Minibinder variants against CoA pyrophosphatase

The target was CoA pyrophosphatase from Alkalicoccobacillus.

Target sequence: MKDINRIQTILENHTPSNHHHAAVMLPLMYDEHNNLSLLFQVRSTTLRSQPGEICFPGGRMDKEDISPEYTAVRELCEELGVTAQDVSVLSALEPRMSPRRGAVYPFVCHLLHPEKLSPNQDEVSSIFTIPLDFLLENKHHEYQSALRLSFAEDFPVKQIANSAAYTNQSFTRTEYVFQYKEHTVWGLTAQILVDFIDILKKNSV

Starting binder sequence: MSIRERLAEFLRLQLKIEPKTTFADFMIDAYEYIQEYGPDSTEEEVQEFMLLAFEIYDAWKNR

A model of the two together, with the target as the first chain:
């Protein structure tokens, strides 16, 4: 490979894969006791992906979706049986990358008419709410997970700049777990929940 | 696209979307991606993919 024009031709024939985007909605509503609460879904046990897991309403972007916010509203309406007029989007949160979902764009909304909720049983096994006061007043659980890298002896360490920086390293990540009654919120959903709670805490004074 | 090429696309997008990601989180996300989309990868292939992840992060860090 001695010619920049040949490299250019090779790169022009390469078709990069576009990663899918996803959006989720953190729906705020008043519960039956008039407590401002956050709504969660239990995924249908018949789904192929993550059956029975707890998540926010949401899904992958369709080709016709004009924005991640549009996706979040559309998926919420489909899953919970409401219309866009019942949903008041308040704000976006910082996006996150997920190995399973690609880029995930979280939004916060106010569900104006919680009495209209009619979950789609094909996608949603059940819904529940957690009062915001509970989330603000009760600490989640934190656990550590770790990844350890170990390379074979013939790995070309000397030929790779800075490779010694990660050889035989252990990387740690904090995993968040929220427990509320029988419900355990973990994984990406818990990470997004921590981001939201941290914003509220920083601005509560 | 190969798993290697898909991983590289995912990781470059991650740096665009989450520029505040830590090195540790970035490397763990790379590993989890390989486990999801390349579960039949050999130990040697996984090591090569993790080196690719390091090279992508290092190049981005020094931009």
């Amino acid at each position: 490979m001695k010619d920049i024009n040949r490299i250019q031709t090779i790169l022009e024939n390469h078709t990069p894969s576009n990663h899918h985007h996803a959006a989720v909605m953190l729906p705020l509503m008043y519960d039956e006791h008039n407590n401002l609460s956050l709504l969660f879904q239990v995924r249908s046990t018949t789904l192929r992906s993550q059956p029975g897991e707890i998540c926010f309403p949401g899904g992958r972007m369709d080709k016709e979706d004009i924005s991640p916010e549009y996706t979040a509203v559309r998926e919420l309406c489909e899953e919970l049986g409401v219309t866009a007029q019942d949903v008041s989007v308040l704000s976006a949160l910082e996006p996150r990358m997920s190995p399973r979902r690609g880029a995930v764009y979280p939004f916060v909304c106010h569900l104006l008419h919680p009495e209209k909720l009619s979950p789609n049983q094909d996608e949603v096994s059940s819904i529940f709410t957690i009062p915001l006061d509970f989330l603000l007043e009760n600490k989640h659980h934190e656990y550590q997970s770790a990844l350890r890298l170990s390379f074979a002896e013939d790995f070309p360490v000397k030929q790779i700049a800075n490779s010694a920086a990660y050889t035989n390293q252990s990387f740690t990540r904090t995993e968040y777990v929220f427990q509320y009654k029988e419900h355990t919120v973990w994984g990406l959903t818990a990470q997004i929940l921590v981001d939201f709670i941290d914003i509220l805490k920083k601005n509560s004074v | 696209m190969s798993i290697r090429e898909r991983l590289a696309e995912f990781l470059r997008l991650q740096l665009k979307i989450e520029p505040k990601t830590t090195f540790a989180d970035f490397m763990i996300d790379a590993y989890e991606y390989i486990q999801e989309y390349g579960p039949d990868s050999t130990e040697e292939e996984v090591q090569e993919f993790m080196l690719l992840a390091f090279e992508i992060y290092d190049a981005w860090k020094n931009r």

All structures and outcomes here were computed predictions, and no affinity was measured.

The D29->E and Q47->E variant was predicted to lose affinity relative to the starting binder. D29, on binder helix 2, had formed a salt bridge with target R173. Q47, on helix 3, had hydrogen-bonded to the backbone of target S150 and rested against F151. The variant could not be placed reliably on the target. A longer acid may fit the bridge poorly, and glutamate cannot donate a hydrogen bond as glutamine does, but neither mutation was tested alone. The starting binder remained the current lead.

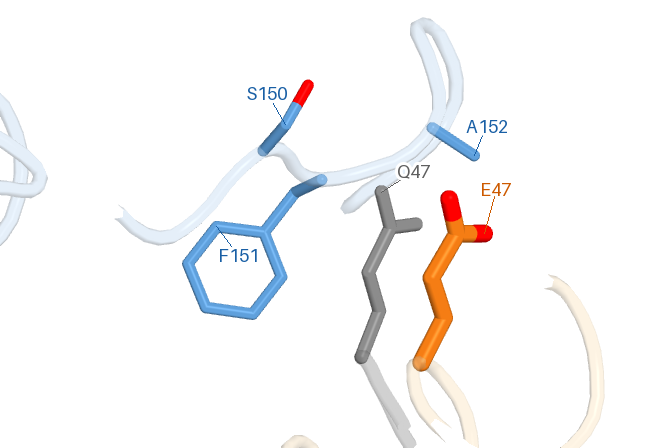
Binder Q47->E is shown with the old side chain in gray, the new one in orange, and target S150, F151 and A152 in blue. Here and below, any dashes link polar atoms that lie close in one sampled model; some don't hold up in repeat predictions, and the text doesn't count them.

With E36->S installed, the binder was predicted to be inferior to the current lead. E36, on helix 2, had lain against target R100 and formed a salt bridge with it. No dependable pose emerged for the variant, but serine may simply be too short to cover the arginine.

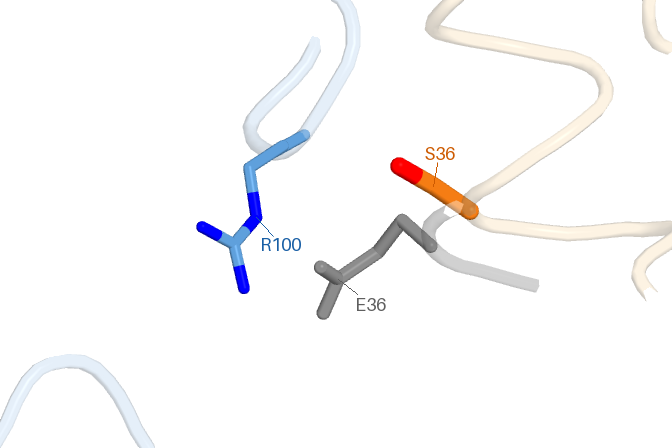
Binder E36->S is shown with target R100.

I28->V was expected to weaken the complex. I28, in the middle of helix 2, had nestled against target L147, F171, T172 and R173. Valine keeps the branched shape but is one carbon smaller, so it may fill this site less completely. Its own contacts were unknown because the variant's placement was uncertain.

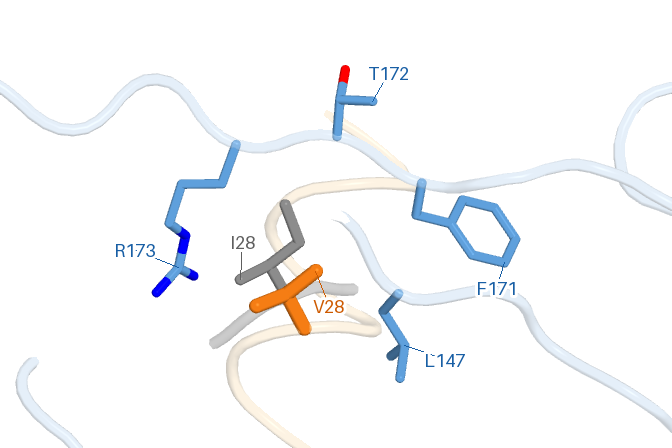
Binder I28->V is shown with target L147, F171, T172 and R173.

The E55->P variant was computed to have lower affinity than the current lead. E55, on helix 3, had made no lasting contact with the target, and the variant had no reliable pose, so contacts did not explain the loss. Proline lacks a backbone amide hydrogen and may have distorted the helix next to binder F54, which did touch the target.

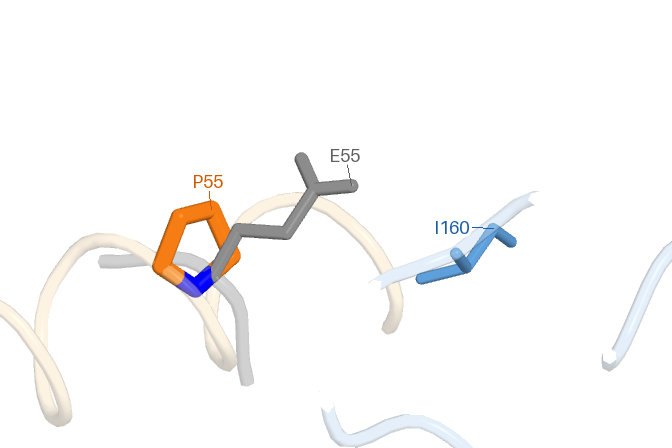
Binder E55->P is shown with target I160.

With Q14->Y installed, the binder was modelled as superior, and this design became the current lead. Both side chains, on helix 1, lay against target M97, but an aromatic ring plausibly offers methionine a broader, less polar surface than an amide does. Elsewhere, binder E18 stopped packing against M97, and binder D25 exchanged its salt bridge and backbone hydrogen bond with target R173 for simple packing.

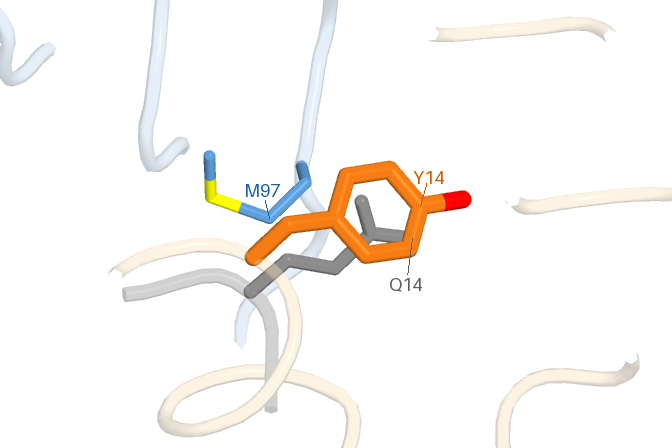
Binder Q14->Y is shown with target M97.

D29->G, made on the Y14 background, was expected to weaken the complex and was not kept. The helix 2 aspartate had touched target P99 and paired with R173, whereas glycine only grazed P99. Binder E32 also lost contact with P99, while binder Y37 moved its hydrogen bond from the backbone of target R100 to that of P99 and settled against the proline. The missing salt bridge and glycine's poor helix propensity could both have contributed.

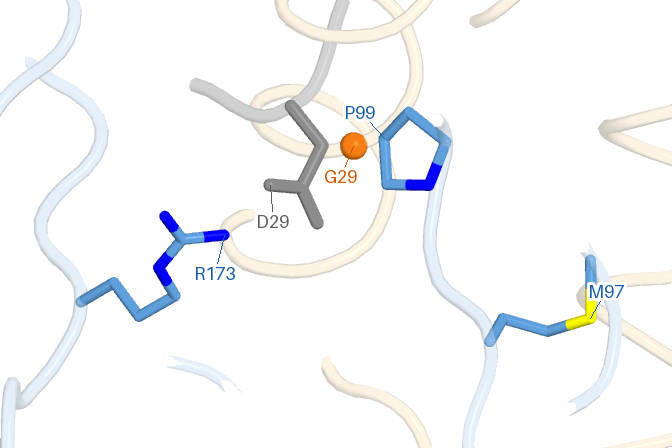
Binder D29->G is shown with target M97, P99 and R173.

The I17->D variant was predicted to lose a great deal of affinity. In the current lead, I17 on helix 1 sat among target P95, R96, M97 and A103, but the variant found no convincing position. Burying a short, charged side chain against this largely nonpolar patch would probably be costly.

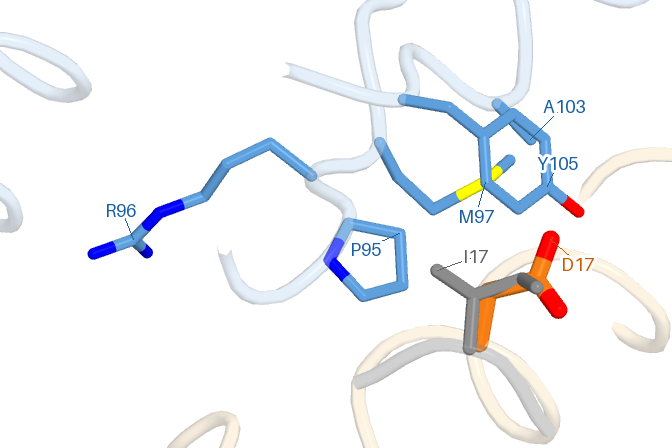
Binder I17->D, laid onto the earlier design's pose, is shown with target P95, R96, M97, A103 and Y105.

With Y33->L and F54->M installed, the binder was computed to be far inferior. Position 33, on helix 2, touched target P99 before and after. On helix 3, F54 had met target I160, S163 and Y166, while methionine met L149 and Y166. Binder F10 also traded target S98 for G102, and binder E48 reached target F155. Losing either aromatic ring could have loosened the fit, and the effects could not be separated.

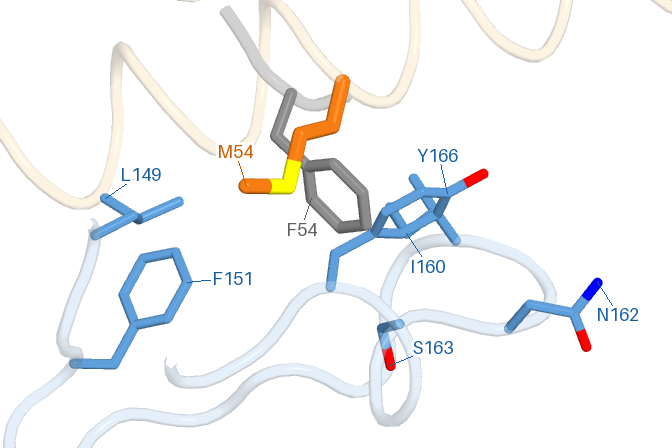
Binder F54->M is shown with target L149, F151, I160, N162, S163 and Y166.

Y33->W was expected to leave the strength of the complex about unchanged, so the current lead kept tyrosine. Both residues leaned on target P99 from helix 2. Aromatic faces generally suit proline, and the larger ring apparently added nothing useful.

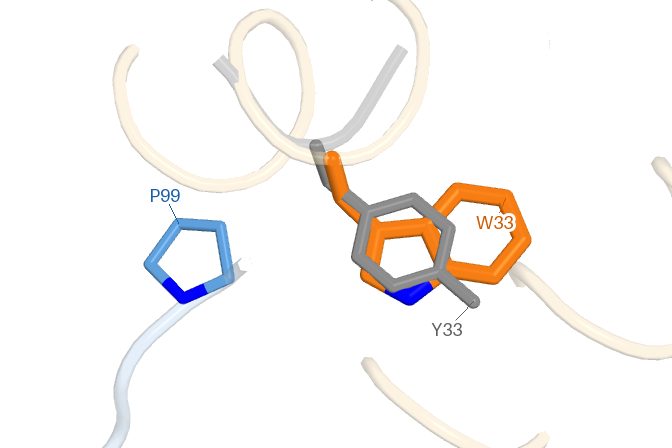
Binder Y33->W is shown with target P99.

The E32->N variant was predicted to keep roughly the affinity of the current lead and was not adopted. Asparagine preserved the helix 2 contact with target P99 but gave up the salt bridge to R173. That bridge seemed dispensable, perhaps because binder D29 paired with the same arginine.

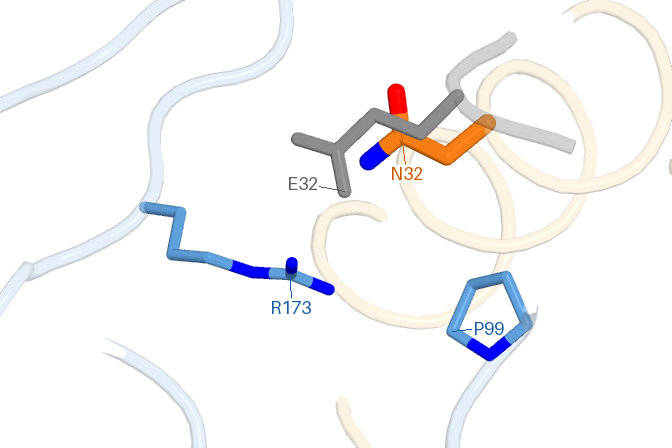
Binder E32->N is shown with target P99 and R173.

With E18->W and E32->W installed, the binder was modelled as inferior. E18, in the loop after helix 1, had packed and formed a salt bridge with target R96 and hydrogen-bonded to the M97 backbone. Tryptophan kept only the R96 packing. Binder W32 still touched target P99 but lost the bridge to R173. Binder Y33 gained contact with target H19, and binder L51 replaced F23 against target Y166. Since E32->N had been tolerated, the lost polar bonds of E18 were a plausible cause, although extra bulk at position 32 could not be excluded.

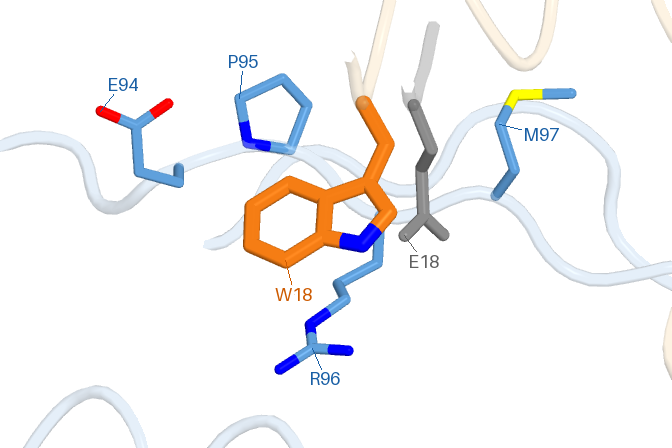
Binder E18->W is shown with target E94, P95, R96 and M97.

I17->W was expected to weaken the complex greatly. Isoleucine had fitted against target P95, R96, M97 and A103, whereas the tryptophan variant could not be positioned with confidence. Together with I17->D, this suggested that the helix 1 position needs a side chain that is compact as well as nonpolar.

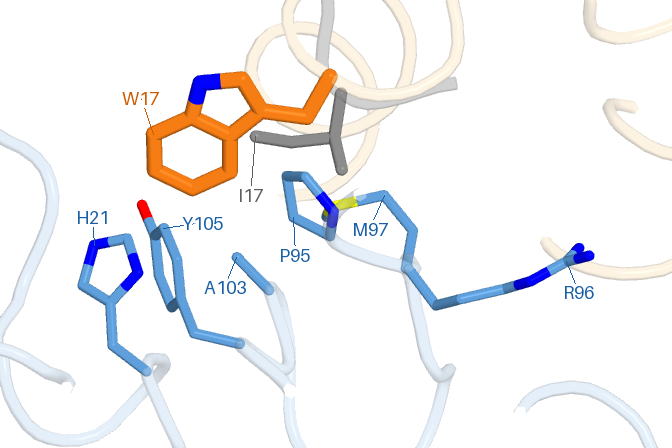
Binder I17->W is shown with target H21, P95, R96, M97, A103 and Y105.

The F23->L and L51->A variant was predicted to gain affinity, and both mutations joined Y14 in the current lead. On helix 2, F23 had touched target Y166 and F171, and leucine retained only F171. On helix 3, L51 had touched target F151, F155 and I160, and alanine retained only F155. These losses did not explain the gain. Smaller side chains may have let the helices settle more comfortably, but neither mutation could be credited alone.

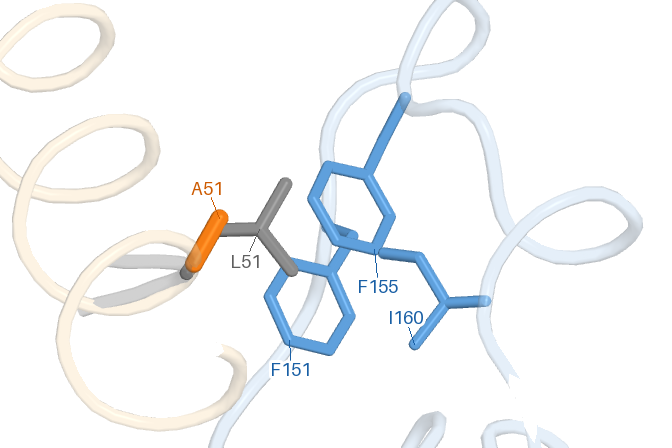
Binder L51->A is shown with target F151, F155 and I160.

With Y37->H added, the binder was computed to be superior and became the current lead. Tyrosine, at the end of helix 2, had hydrogen-bonded to the backbone of target R100, while histidine bonded to the backbone of P99. The shorter side chain may meet this target loop with better geometry.

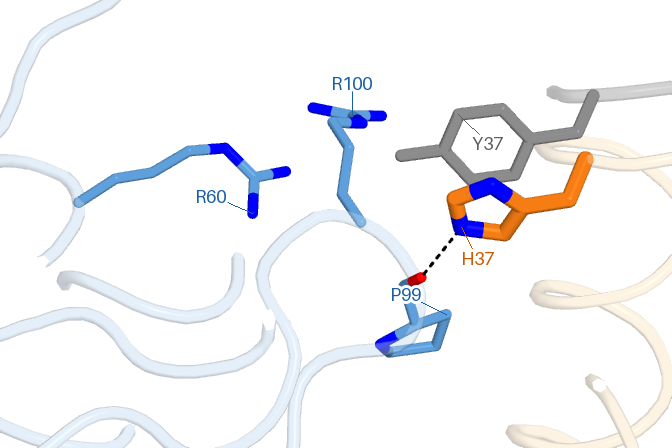
Binder Y37->H is shown with target R60, P99 and R100.

E36->Y was expected to leave binding about the same, and glutamate was retained. Tyrosine still lay against target R100 from helix 2, but without the salt bridge. Given the earlier loss with serine, reaching the arginine may matter more than carrying a negative charge, or the ring may compensate through a cation-pi interaction.

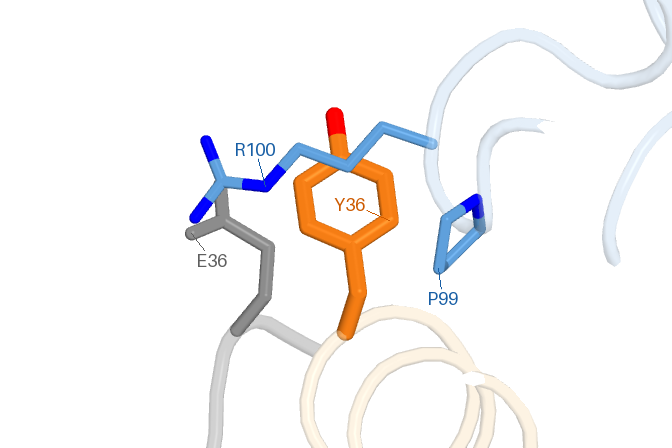
Binder E36->Y is shown with target P99 and R100.

The best design overall carried Q14->Y, F23->L, Y37->H and L51->A. It was predicted to bind far better than the starting binder, and its interface was modelled with confidence.

Final binder sequence: MSIRERLAEFLRLYLKIEPKTTLADFMIDAYEYIQEHGPDSTEEEVQEFMALAFEIYDAWKNR

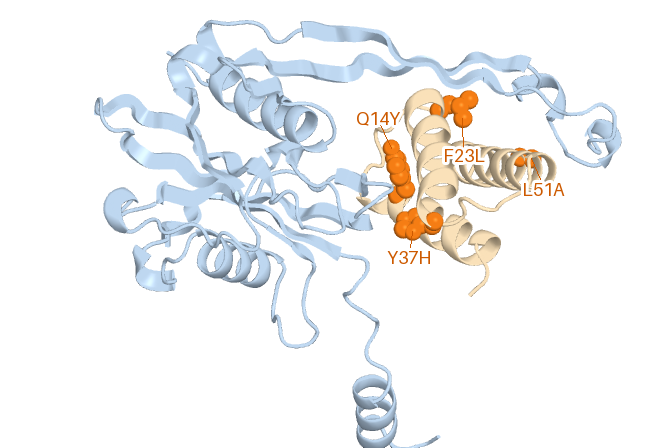
The whole final complex is shown with the target in pale blue, the binder in pale orange, and side chains that differ from the start as orange spheres.

Around target M97, the predictions favored nonpolar packing from binder helix 1, supplied by F10, L13, an aromatic ring at 14 and, especially, a compact isoleucine at 17. On helix 2 they favored isoleucine at 28 against target L147 and F171 to R173, and aspartate at 29 to pair with R173. The target loop at P99 and R100 was best served by binder histidine at 37, tyrosine or tryptophan at 33, and a side chain with reach, glutamate or tyrosine, at 36. Binder position 32 did not need its charge.

Evidence from paired mutations was less direct, but it favored keeping binder E18 beside target R96 and binder F54 against target Y166, with the smaller leucine and alanine at binder positions 23 and 51. The predictions argued most strongly against aspartate or tryptophan at 17 and against removing the rings at 33 and 54 together. They also disfavored valine at 28, serine at 36, glutamates at 29 and 47 together, and helix breakers such as glycine at 29 or proline at 55.